The target was a DUF2513 domain-containing protein from Pseudoramibacter.

Target sequence: MKLNNDCVRDILLCIEGLSFGQTLEIPDLLNAYPQYSEDELTYTCLKLSEANLIECQIYTYINMSVPGISRIMDLTSEGHQFINKIRDKTVWAKIKSKLPEAVINSIPALIQAINSLAMK

Starting antibody Fv, with its heavy (H:) and light (L:) chains each numbered sequentially: VH: EVQLVESGGGLVQPGGSLRLSCAASGFILFLSQMNWVRQAPGKGLEWVSYITAVDGNTYYADSVKGRFTISRDNAKNSLYLQMNSLRAEDTAVYYCARAIYHLVRGGRYPVMEYWGQGTLVTVSS VL: DIVMTQSPLSLPVTPGEPASISCRSSQSLLDSNGVNLLDWYLQKPGQSPQLLIYLASYRFSGVPDRFSGSGSGTDFTLKISRVEAEDVGVYYCMQNYGLPTFGQGTRLEIK

Co-folded model of the target and the binder:
């Protein structure tokens, strides 16, 4: 499944808006962003967690090939730094227009590309 | 279980101010479009205002624009309607309503599926 | 503003008989995706409004299949195939193509 960078930003904005101690489930994100499928939201959350931008409670059963998400908890310190660079819609649109095709499919590569653009 | 409970209604003089509250439970309020809809005694429904999910953009009916302000407090999971410069025609039961987005033919459409019980505002000398 | 006009405004019905309520808008409610932005609500006596039909023809969860919505563009109809006593109340159409506006309401009563 390809990474959707708009879905990445949307999930991070949702988590940033949570009150202290408040958590999300995938249905909450489906209601806020009905344009994304359950699979796309789950995939994006898993990739954000793998890249240490968010904290999730992940579950697996013996026969599962893909982990599930029980709760989406909070941004990490790295997640906060990342969202600060892409929060503004105008800035985000400019960043997306300058991203190489290969970067679009990887959170670590996206972070590197955004950091490079910010250094200018 | 989704619940919406309005409060803050009462008697107020013309030109006065009043703040309505809508306490939400069973869902995270800022992740839904939230609406205020009013009904004058013996009359039909009139939409008043909504605030969009997440981004928090606000929209108002012409009859209240510049006098009413919709807002929310995510920490309290609550929606508000600040009503200033009140007039007799603002007398109504005020409902808060939660919209759910539906994805149909590539578009997303908010639909007011959950309603509170309402709170009565009376503007009278 | 988009003006919504309902007819009839008062609808006495014999139980078990069909009922039909018309809603007309001052401009088309059909968007670029081919979706009609028109919802139907019922307000039973002493209650808050409740959703019946959304986007002209989709029946909301838990709404009996005797309720159906149809129409497109500017002309819309809510039909009840067999009216029951519990269907008494005021029916409103509402457009959401622009900022929301309601019709005047149709009061359904048992004869």
């Amino acid at each position: 499944m390809k990474l959707n960078n708009d879905c990445v930003r949307d999930i991070l904005l949702c988590i940033e808006g949570l009150s202290f101690g408040q958590t999300l489930e995938i249905p909450d994100l489906l209601n806020a962003y009905p344009q994304y499928s359950e699979d796309e939201l789950t995939y994006t959350c898993l990739k954000l967690s793998e890249a240490n931008l968010i904290e999730c409670q992940i579950y697996t059963y013996i026969n599962m090939s893909v982990p599930g998400i029980s709760r989406i908890m909070d941004l990490t310190s790295e997640g906060h730094q990342f969202i600060n660079k892409i929060r503004d819609k105008t800035v985000w649109a400019k960043i997306k227009s300058k991203l190489p095709e290969a970067v679009i499919n990887s959170i670590p590569a996206l972070i590197q590309a955004i950091n490079s653009l910010a250094m200018k | 279980e989704v619940q919406l409970v309005e409060s803050g209604g009462g008697l107020v003089q013309p030109g006065g101010s009043l703040r309505l509250s809508c306490a939400a439970s069973g869902f995270i309020l800022f992740l839904s479009q939230m609406n205020w809809v009013r009904q004058a005694p013996g009359k039909g429904l009139e939409w008043v205002s909504y605030i969009t999910a997440v981004d928090g953009n606000t929209y108002y009916a012409d009859s209240v624009k510049g006098r009413f302000t919709i807002s929310r407090d995510n920490a309290k999971n609550s929606l508000y309607l600040q009503m200033n410069s009140l007039r007799a025609e603002d007398t109504a039961v005020y409902y808060c309503a939660r919209a759910i987005y539906h994805l149909v033919r590539g578009g997303r459409y908010p639909v007011m599926e959950y309603w509170g019980q309402g709170t009565l505002v009376t503007v009278s000398s | 503003d988009i003006v919504m006009t309902q007819s009839p405004l008062s609808l006495p019905v014999t139980p078990g008989e069909p009922a039909s309520i018309s809603c007309r808008s001052s401009q088309s409610l059909l968007d670029s995706n081919g979706v009609n932005l028109l919802d139907w609500y019922l307000q039973k006596p002493g209650q808050s409004p409740q959703l019946l039909i959304y986007l002209a023809s989709y029946r909301f969860s838990g709404v009996p299949d005797r309720f159906s919505g149809s129409g497109s563009g500017t002309d819309f109809t809510l039909k009840i195939s067999r009216v029951e006593a519990e269907d008494v109340g005021v029916y409103y159409c509402m457009q959401n193509y622009g900022l929301p506006t309601f019709g005047q309401g149709t009061r359904l009563e048992i004869k």

Every structure and every effect on binding described here came from computation, not from experiment.

The first candidate carried H:R98S, and its predicted affinity fell below that of its parent, the starting design. H:Arg98, in CDR-H3, had only grazed the target's Asn31, yet with serine there the antibody could not be placed reliably on the target. So faint a contact hardly explained the loss. The arginine may instead have supported the shape of the loop.

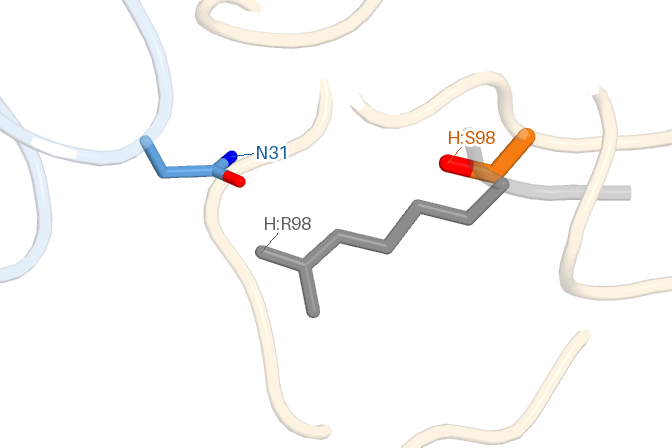
H:R98S is shown near target Asn31, with the old side chain in gray, the new one in orange and target residues in blue. Only one of the repeated predictions is pictured each time, with dashes for its possible hydrogen bonds; the description keeps to bonds found in a majority of the models.

With H:L31D in place, the antibody was predicted to bind less well. H:Leu31 of CDR-H1 had rested against Cys14, Asp28 and Ala32 on the target's helices, and the aspartate version had no dependable binding position. The substitution probably cost nonpolar packing while bringing a negative charge close to Asp28.

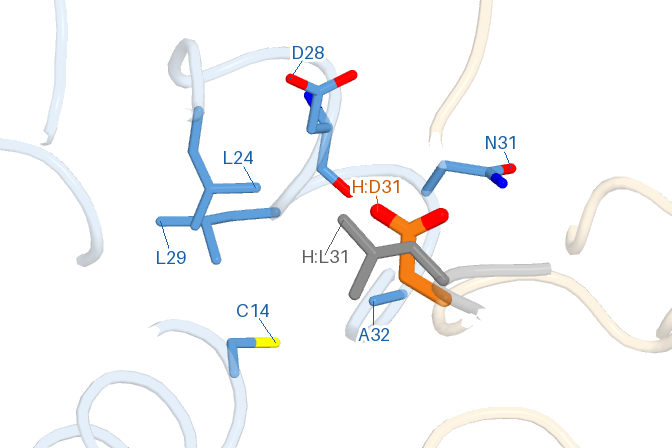
H:L31D is overlaid on the parent's pose among target Cys14, Leu24, Asp28 and Ala32.

The substitution H:R98Y was computed to destabilize binding. The arginine's marginal contact with target Asn31 again gave way to an uncertain complex. Since a large aromatic residue had failed as a small polar one had, bulk alone seemed insufficient. Arginine's charge or shape may have mattered, although the contacts could not say which.

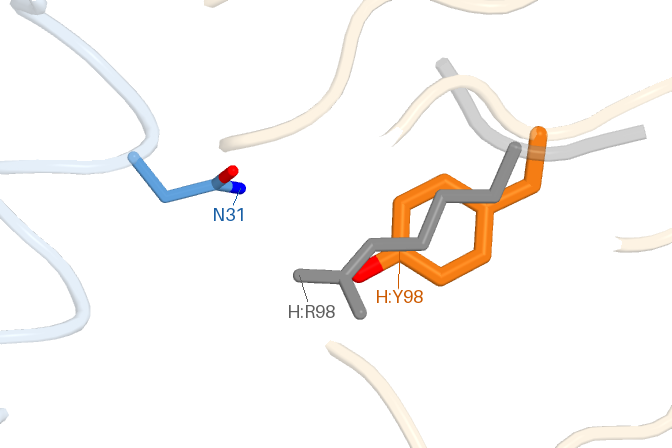
H:R98Y is shown beside target Asn31.

When the antibody took on H:F30P, its predicted engagement with the target was impaired. H:Phe30 had laid its ring against the target's Gly17 and Leu18, and no convincing arrangement emerged with proline. Glycine leaves an open patch on a helix that a flat ring can cover. Proline probably lacked the reach for this, and it may also have distorted the CDR-H1 backbone.

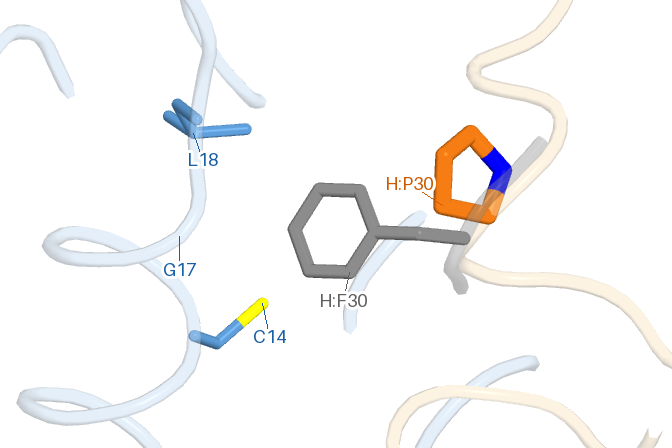
H:F30P is shown with target Cys14, Gly17 and Leu18.

Modelled binding strength for H:D55E was higher than for the parent. In CDR-H2, H:Asp55 had formed a salt bridge with target Lys89, whereas the glutamate paired with target Arg9. H:Phe30 also gained contact with target Cys14. Glutamate carries the same charge one methylene farther out, which plausibly let it reach the arginine and allowed the neighboring loop to settle. This candidate became the parent.

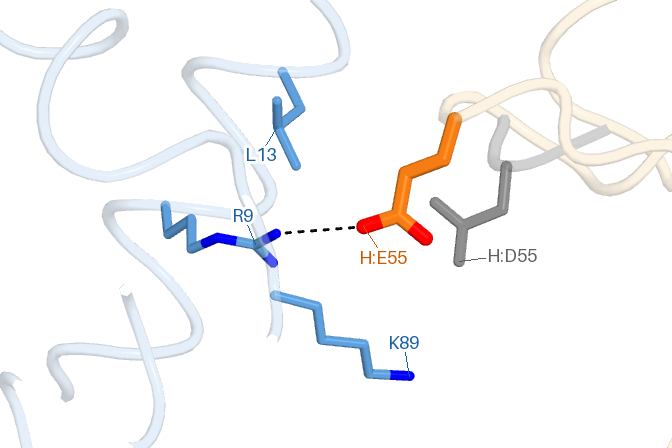
H:D55E is shown with target Arg9, Leu13 and Lys89.

Taken on its own, H:E55V appeared in the prediction to disfavor binding strongly. The salt bridge from H:Glu55 to target Arg9 was no longer possible, and the model found no trustworthy placement. A short, uncharged side chain had nothing to offer Arg9 or Lys89, which suggested that the acid had been an anchor.

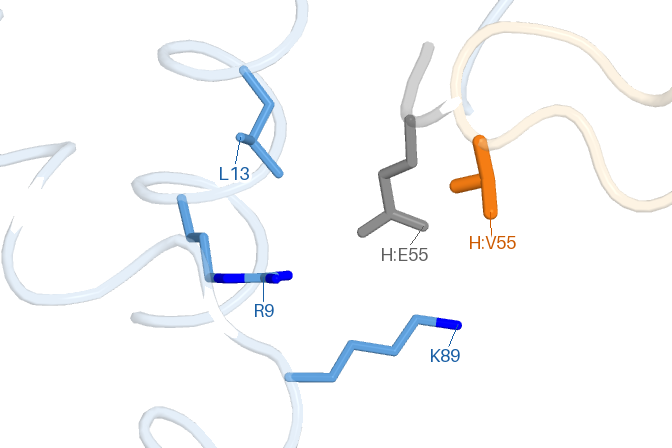
H:E55V is shown near target Arg9, Leu13 and Lys89.

The predicted affinity of the H:Y101P candidate stayed about level with the parent's. H:Tyr101 in CDR-H3 had leaned on Pro34, in a target loop, and proline did the same. A compact nonpolar ring seemed to serve about as well as the aromatic ring and its hydroxyl. With no clear gain, the tyrosine was kept.

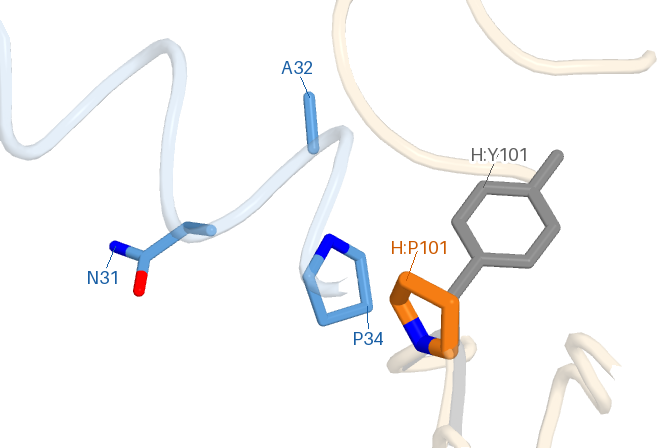
H:Y101P is shown with target Asn31, Ala32 and Pro34.

With H:F30M, the antibody was expected to bind more weakly. Methionine retained the phenylalanine's contacts with target Gly17 and Leu18 but not with Cys14, and the surrounding interface shifted. H:Ile28 picked up target Leu18 and Gln22, and the H:Leu31 backbone made a hydrogen bond to target Asn31.

Against those gains, H:Val54 left target Leu13, H:Glu55 lost its salt bridge to Arg9, and the framework residue H:Asn74 lost its hydrogen bond to the target's Gly17 backbone. Together with the proline result, this suggested that a broad, rigid ring at H:30 helped hold the other contacts in register.

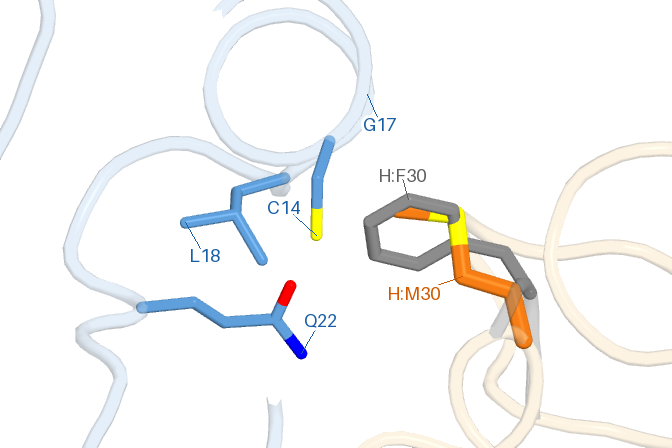
H:F30M is shown with target Cys14, Gly17, Leu18 and Gln22.

The substitution H:L31K was predicted to be severely destabilizing for the complex. Where leucine had fitted against target Cys14, Asp28 and Ala32, lysine left the binding position unresolved. A positive charge might have seemed a good partner for Asp28, but both charge signs had now fared poorly here. The site probably called for nonpolar packing and penalized a partly buried charge.

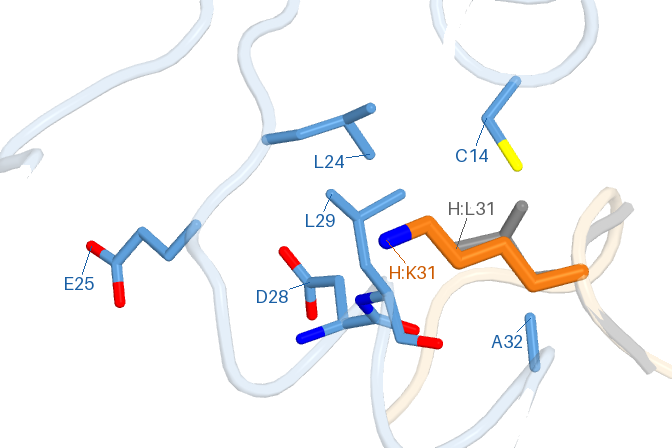
H:L31K is overlaid on the parent's pose among target Cys14, Leu24, Glu25, Asp28 and Ala32.

Introducing H:V54W greatly impaired the modelled engagement. H:Val54 of CDR-H2 had nestled against the target's Leu13, Cys14 and Tyr33, and the tryptophan version could not be docked with any certainty. Both residues are hydrophobic, so size was the likely problem: a space that suited valine probably had no room for an indole.

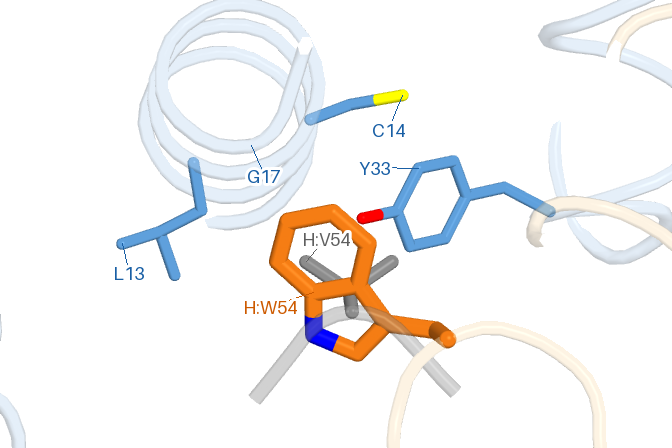
H:V54W is shown with target Leu13, Cys14, Gly17 and Tyr33.

Binding strength for H:N57E was computed to exceed the parent's. H:Asn57, also in CDR-H2, had made no consistent contact with the target, while the glutamate formed a salt bridge with Lys89. Nearby, H:Glu55 gained packing against target Leu13 and Lys89. The added acid seemed to complement this basic patch and help seat the loop without sacrificing an existing contact. The candidate became the parent, now carrying H:D55E and H:N57E.

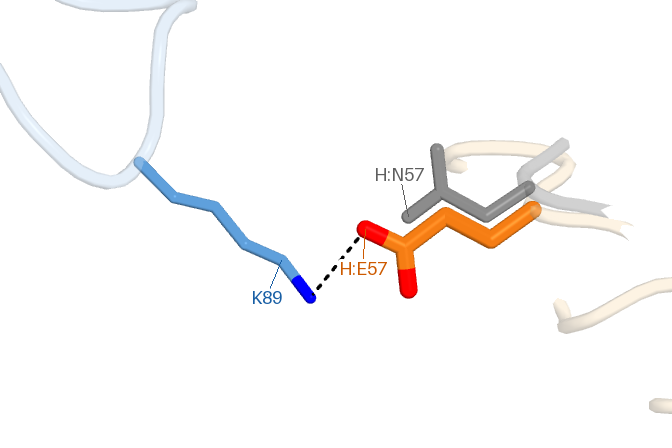
H:N57E is shown with target Lys89.

By itself, H:V54R appeared to weaken predicted binding sharply. Valine's fit against target Leu13, Cys14 and Tyr33 was replaced by no credible complex. Like tryptophan, arginine was probably too large, and it also brought a positive charge into a mostly nonpolar site near target Arg9.

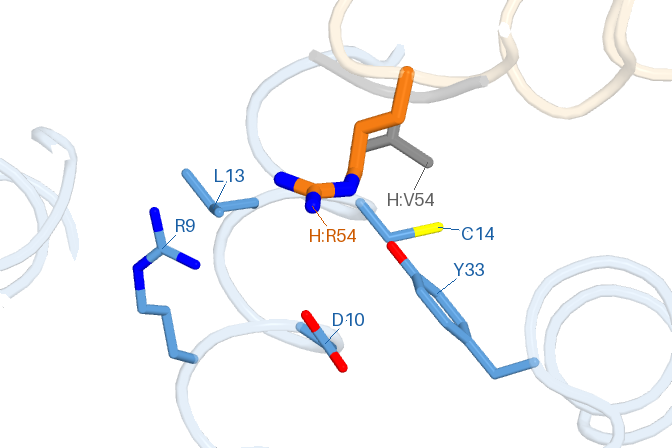
H:V54R is shown with target Arg9, Asp10, Leu13, Cys14 and Tyr33.

H:Y101P was tried again on the updated parent, and predicted affinity remained roughly unchanged. Proline once more preserved the tyrosine's contact with target Pro34, although H:Leu31 lost touch with target Ala32. The position's tolerance of proline thus held in both backgrounds, and the substitution was again left out.

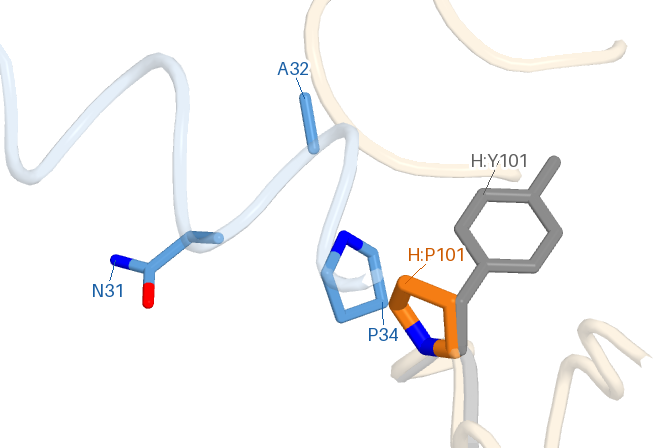
H:Y101P in the updated parent is shown with target Asn31, Ala32 and Pro34.

With the reversion H:E55D, the model had the antibody binding less well. In this parent, H:Glu55 formed salt bridges with both Arg9 and Lys89 of the target and lay against Leu13 and Lys89. Aspartate kept only the bridge to Lys89. Because the charge was unchanged, the comparison pointed to glutamate's extra length, which supplied both reach and packing surface.

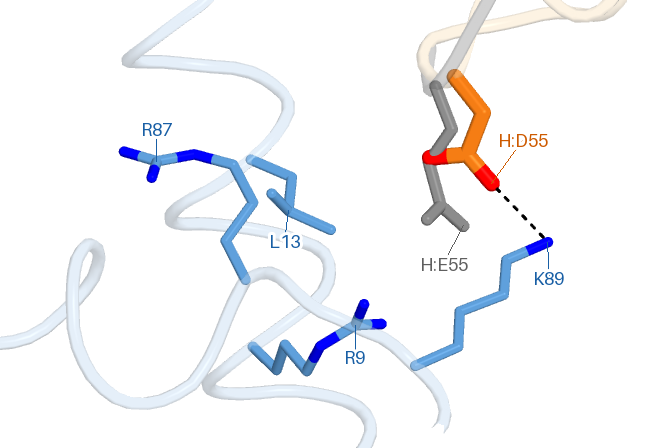
H:E55D is shown with target Arg9, Leu13, Arg87 and Lys89.

The substitution H:E55L was heavily destabilizing in the computed complex. Leucine might have imitated the glutamate's packing on target Leu13, but it could not pair with Arg9 or Lys89, and no reliable binding mode was found. Across the variants at H:55, a shorter acid was a setback and the nonpolar residues were much worse. Charge therefore seemed to come first, with length refining the fit.

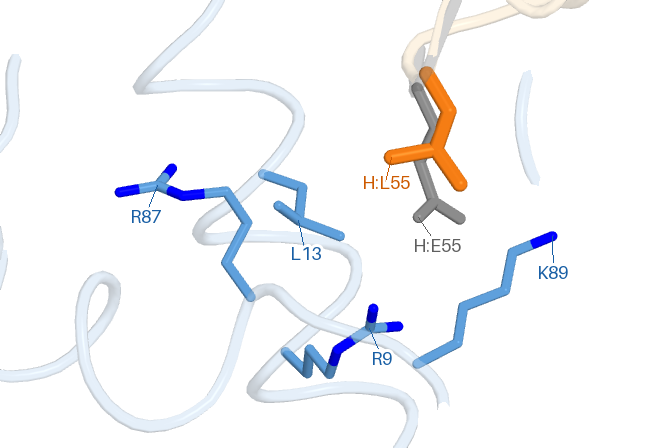
H:E55L is shown with target Arg9, Leu13, Arg87 and Lys89.

Once the antibody carried H:Y101R, its expected engagement with the target declined. Arginine still touched target Pro34, as tyrosine had, but other contacts moved. H:Arg108 traded a hydrogen bond to the target's Ala32 backbone for one to the Pro34 backbone, and H:Asn74 lost its bond to the Gly17 backbone. Since proline had been tolerated, the missing aromatic ring was an unlikely cause. A long, charged side chain near H:Arg108 may have unsettled the loop.

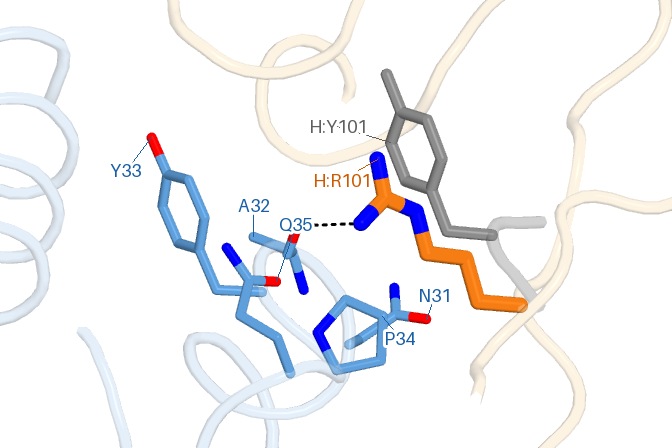
H:Y101R is shown with target Asn31, Ala32, Tyr33, Pro34 and Gln35.

Predicted binding strength for H:R108V was greater than for the parent. H:Arg108 in CDR-H3 had hydrogen-bonded to the target's Ala32 backbone and rested on Tyr33, whereas valine sat against Pro34 and Gln35. H:Tyr101 also gained contact with target Ala32. A compact nonpolar residue apparently suited this loop better than a flexible, charged one, even at the price of a hydrogen bond. The gain came despite H:Glu55 now lying near the like-charged target Asp10, and the substitution was kept.

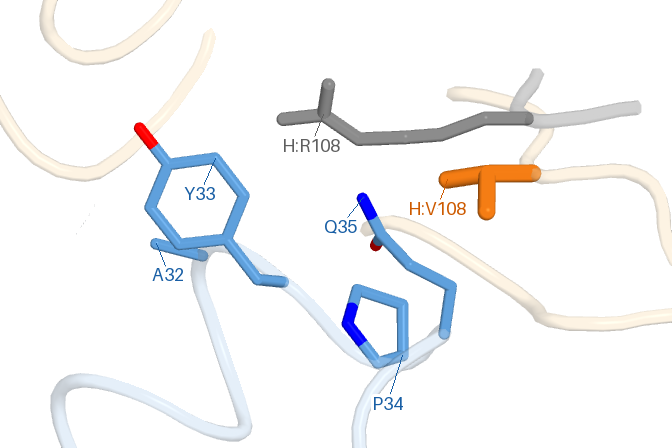
H:R108V is shown with target Ala32, Tyr33, Pro34 and Gln35.

The best design overall combined H:D55E, H:N57E and H:R108V. It was predicted to bind far better than the starting antibody, and its interface was modelled with confidence.

Final sequence: VH: EVQLVESGGGLVQPGGSLRLSCAASGFILFLSQMNWVRQAPGKGLEWVSYITAVEGETYYADSVKGRFTISRDNAKNSLYLQMNSLRAEDTAVYYCARAIYHLVRGGVYPVMEYWGQGTLVTVSS VL: DIVMTQSPLSLPVTPGEPASISCRSSQSLLDSNGVNLLDWYLQKPGQSPQLLIYLASYRFSGVPDRFSGSGSGTDFTLKISRVEAEDVGVYYCMQNYGLPTFGQGTRLEIK

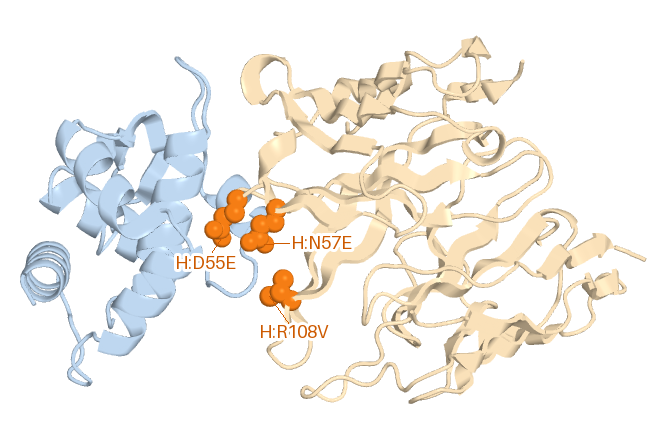
The whole final complex is shown with the target in pale blue, the antibody in pale orange and the side chains changed by H:D55E, H:N57E and H:R108V as orange spheres.

For this target, the predictions favored a heavy-chain interface with a closely fitted hydrophobic center. It consisted of an aromatic ring at H:30 over target Cys14, Gly17 and Leu18, leucine at H:31 against Cys14, Asp28 and Ala32, and a small branched residue at H:54 against Leu13, Cys14 and Tyr33. Beside this center, the target's basic patch was best served by acids: glutamate at H:55, long enough to reach Arg9 as well as Lys89, and glutamate at H:57 for Lys89.

Around target Pro34 and Gln35, uncharged packing was preferred, with tyrosine or proline at H:101 and valine at H:108. H:Leu103 on that loop and H:Asn74 at the Gly17 backbone also made contact, but neither was varied. The predictions argued against proline or methionine at H:30, either charge at H:31, bulky residues at H:54, nonpolar residues at H:55 and arginine at H:101 or H:108. They also favored leaving H:Arg98 in place, however little of the target it touched.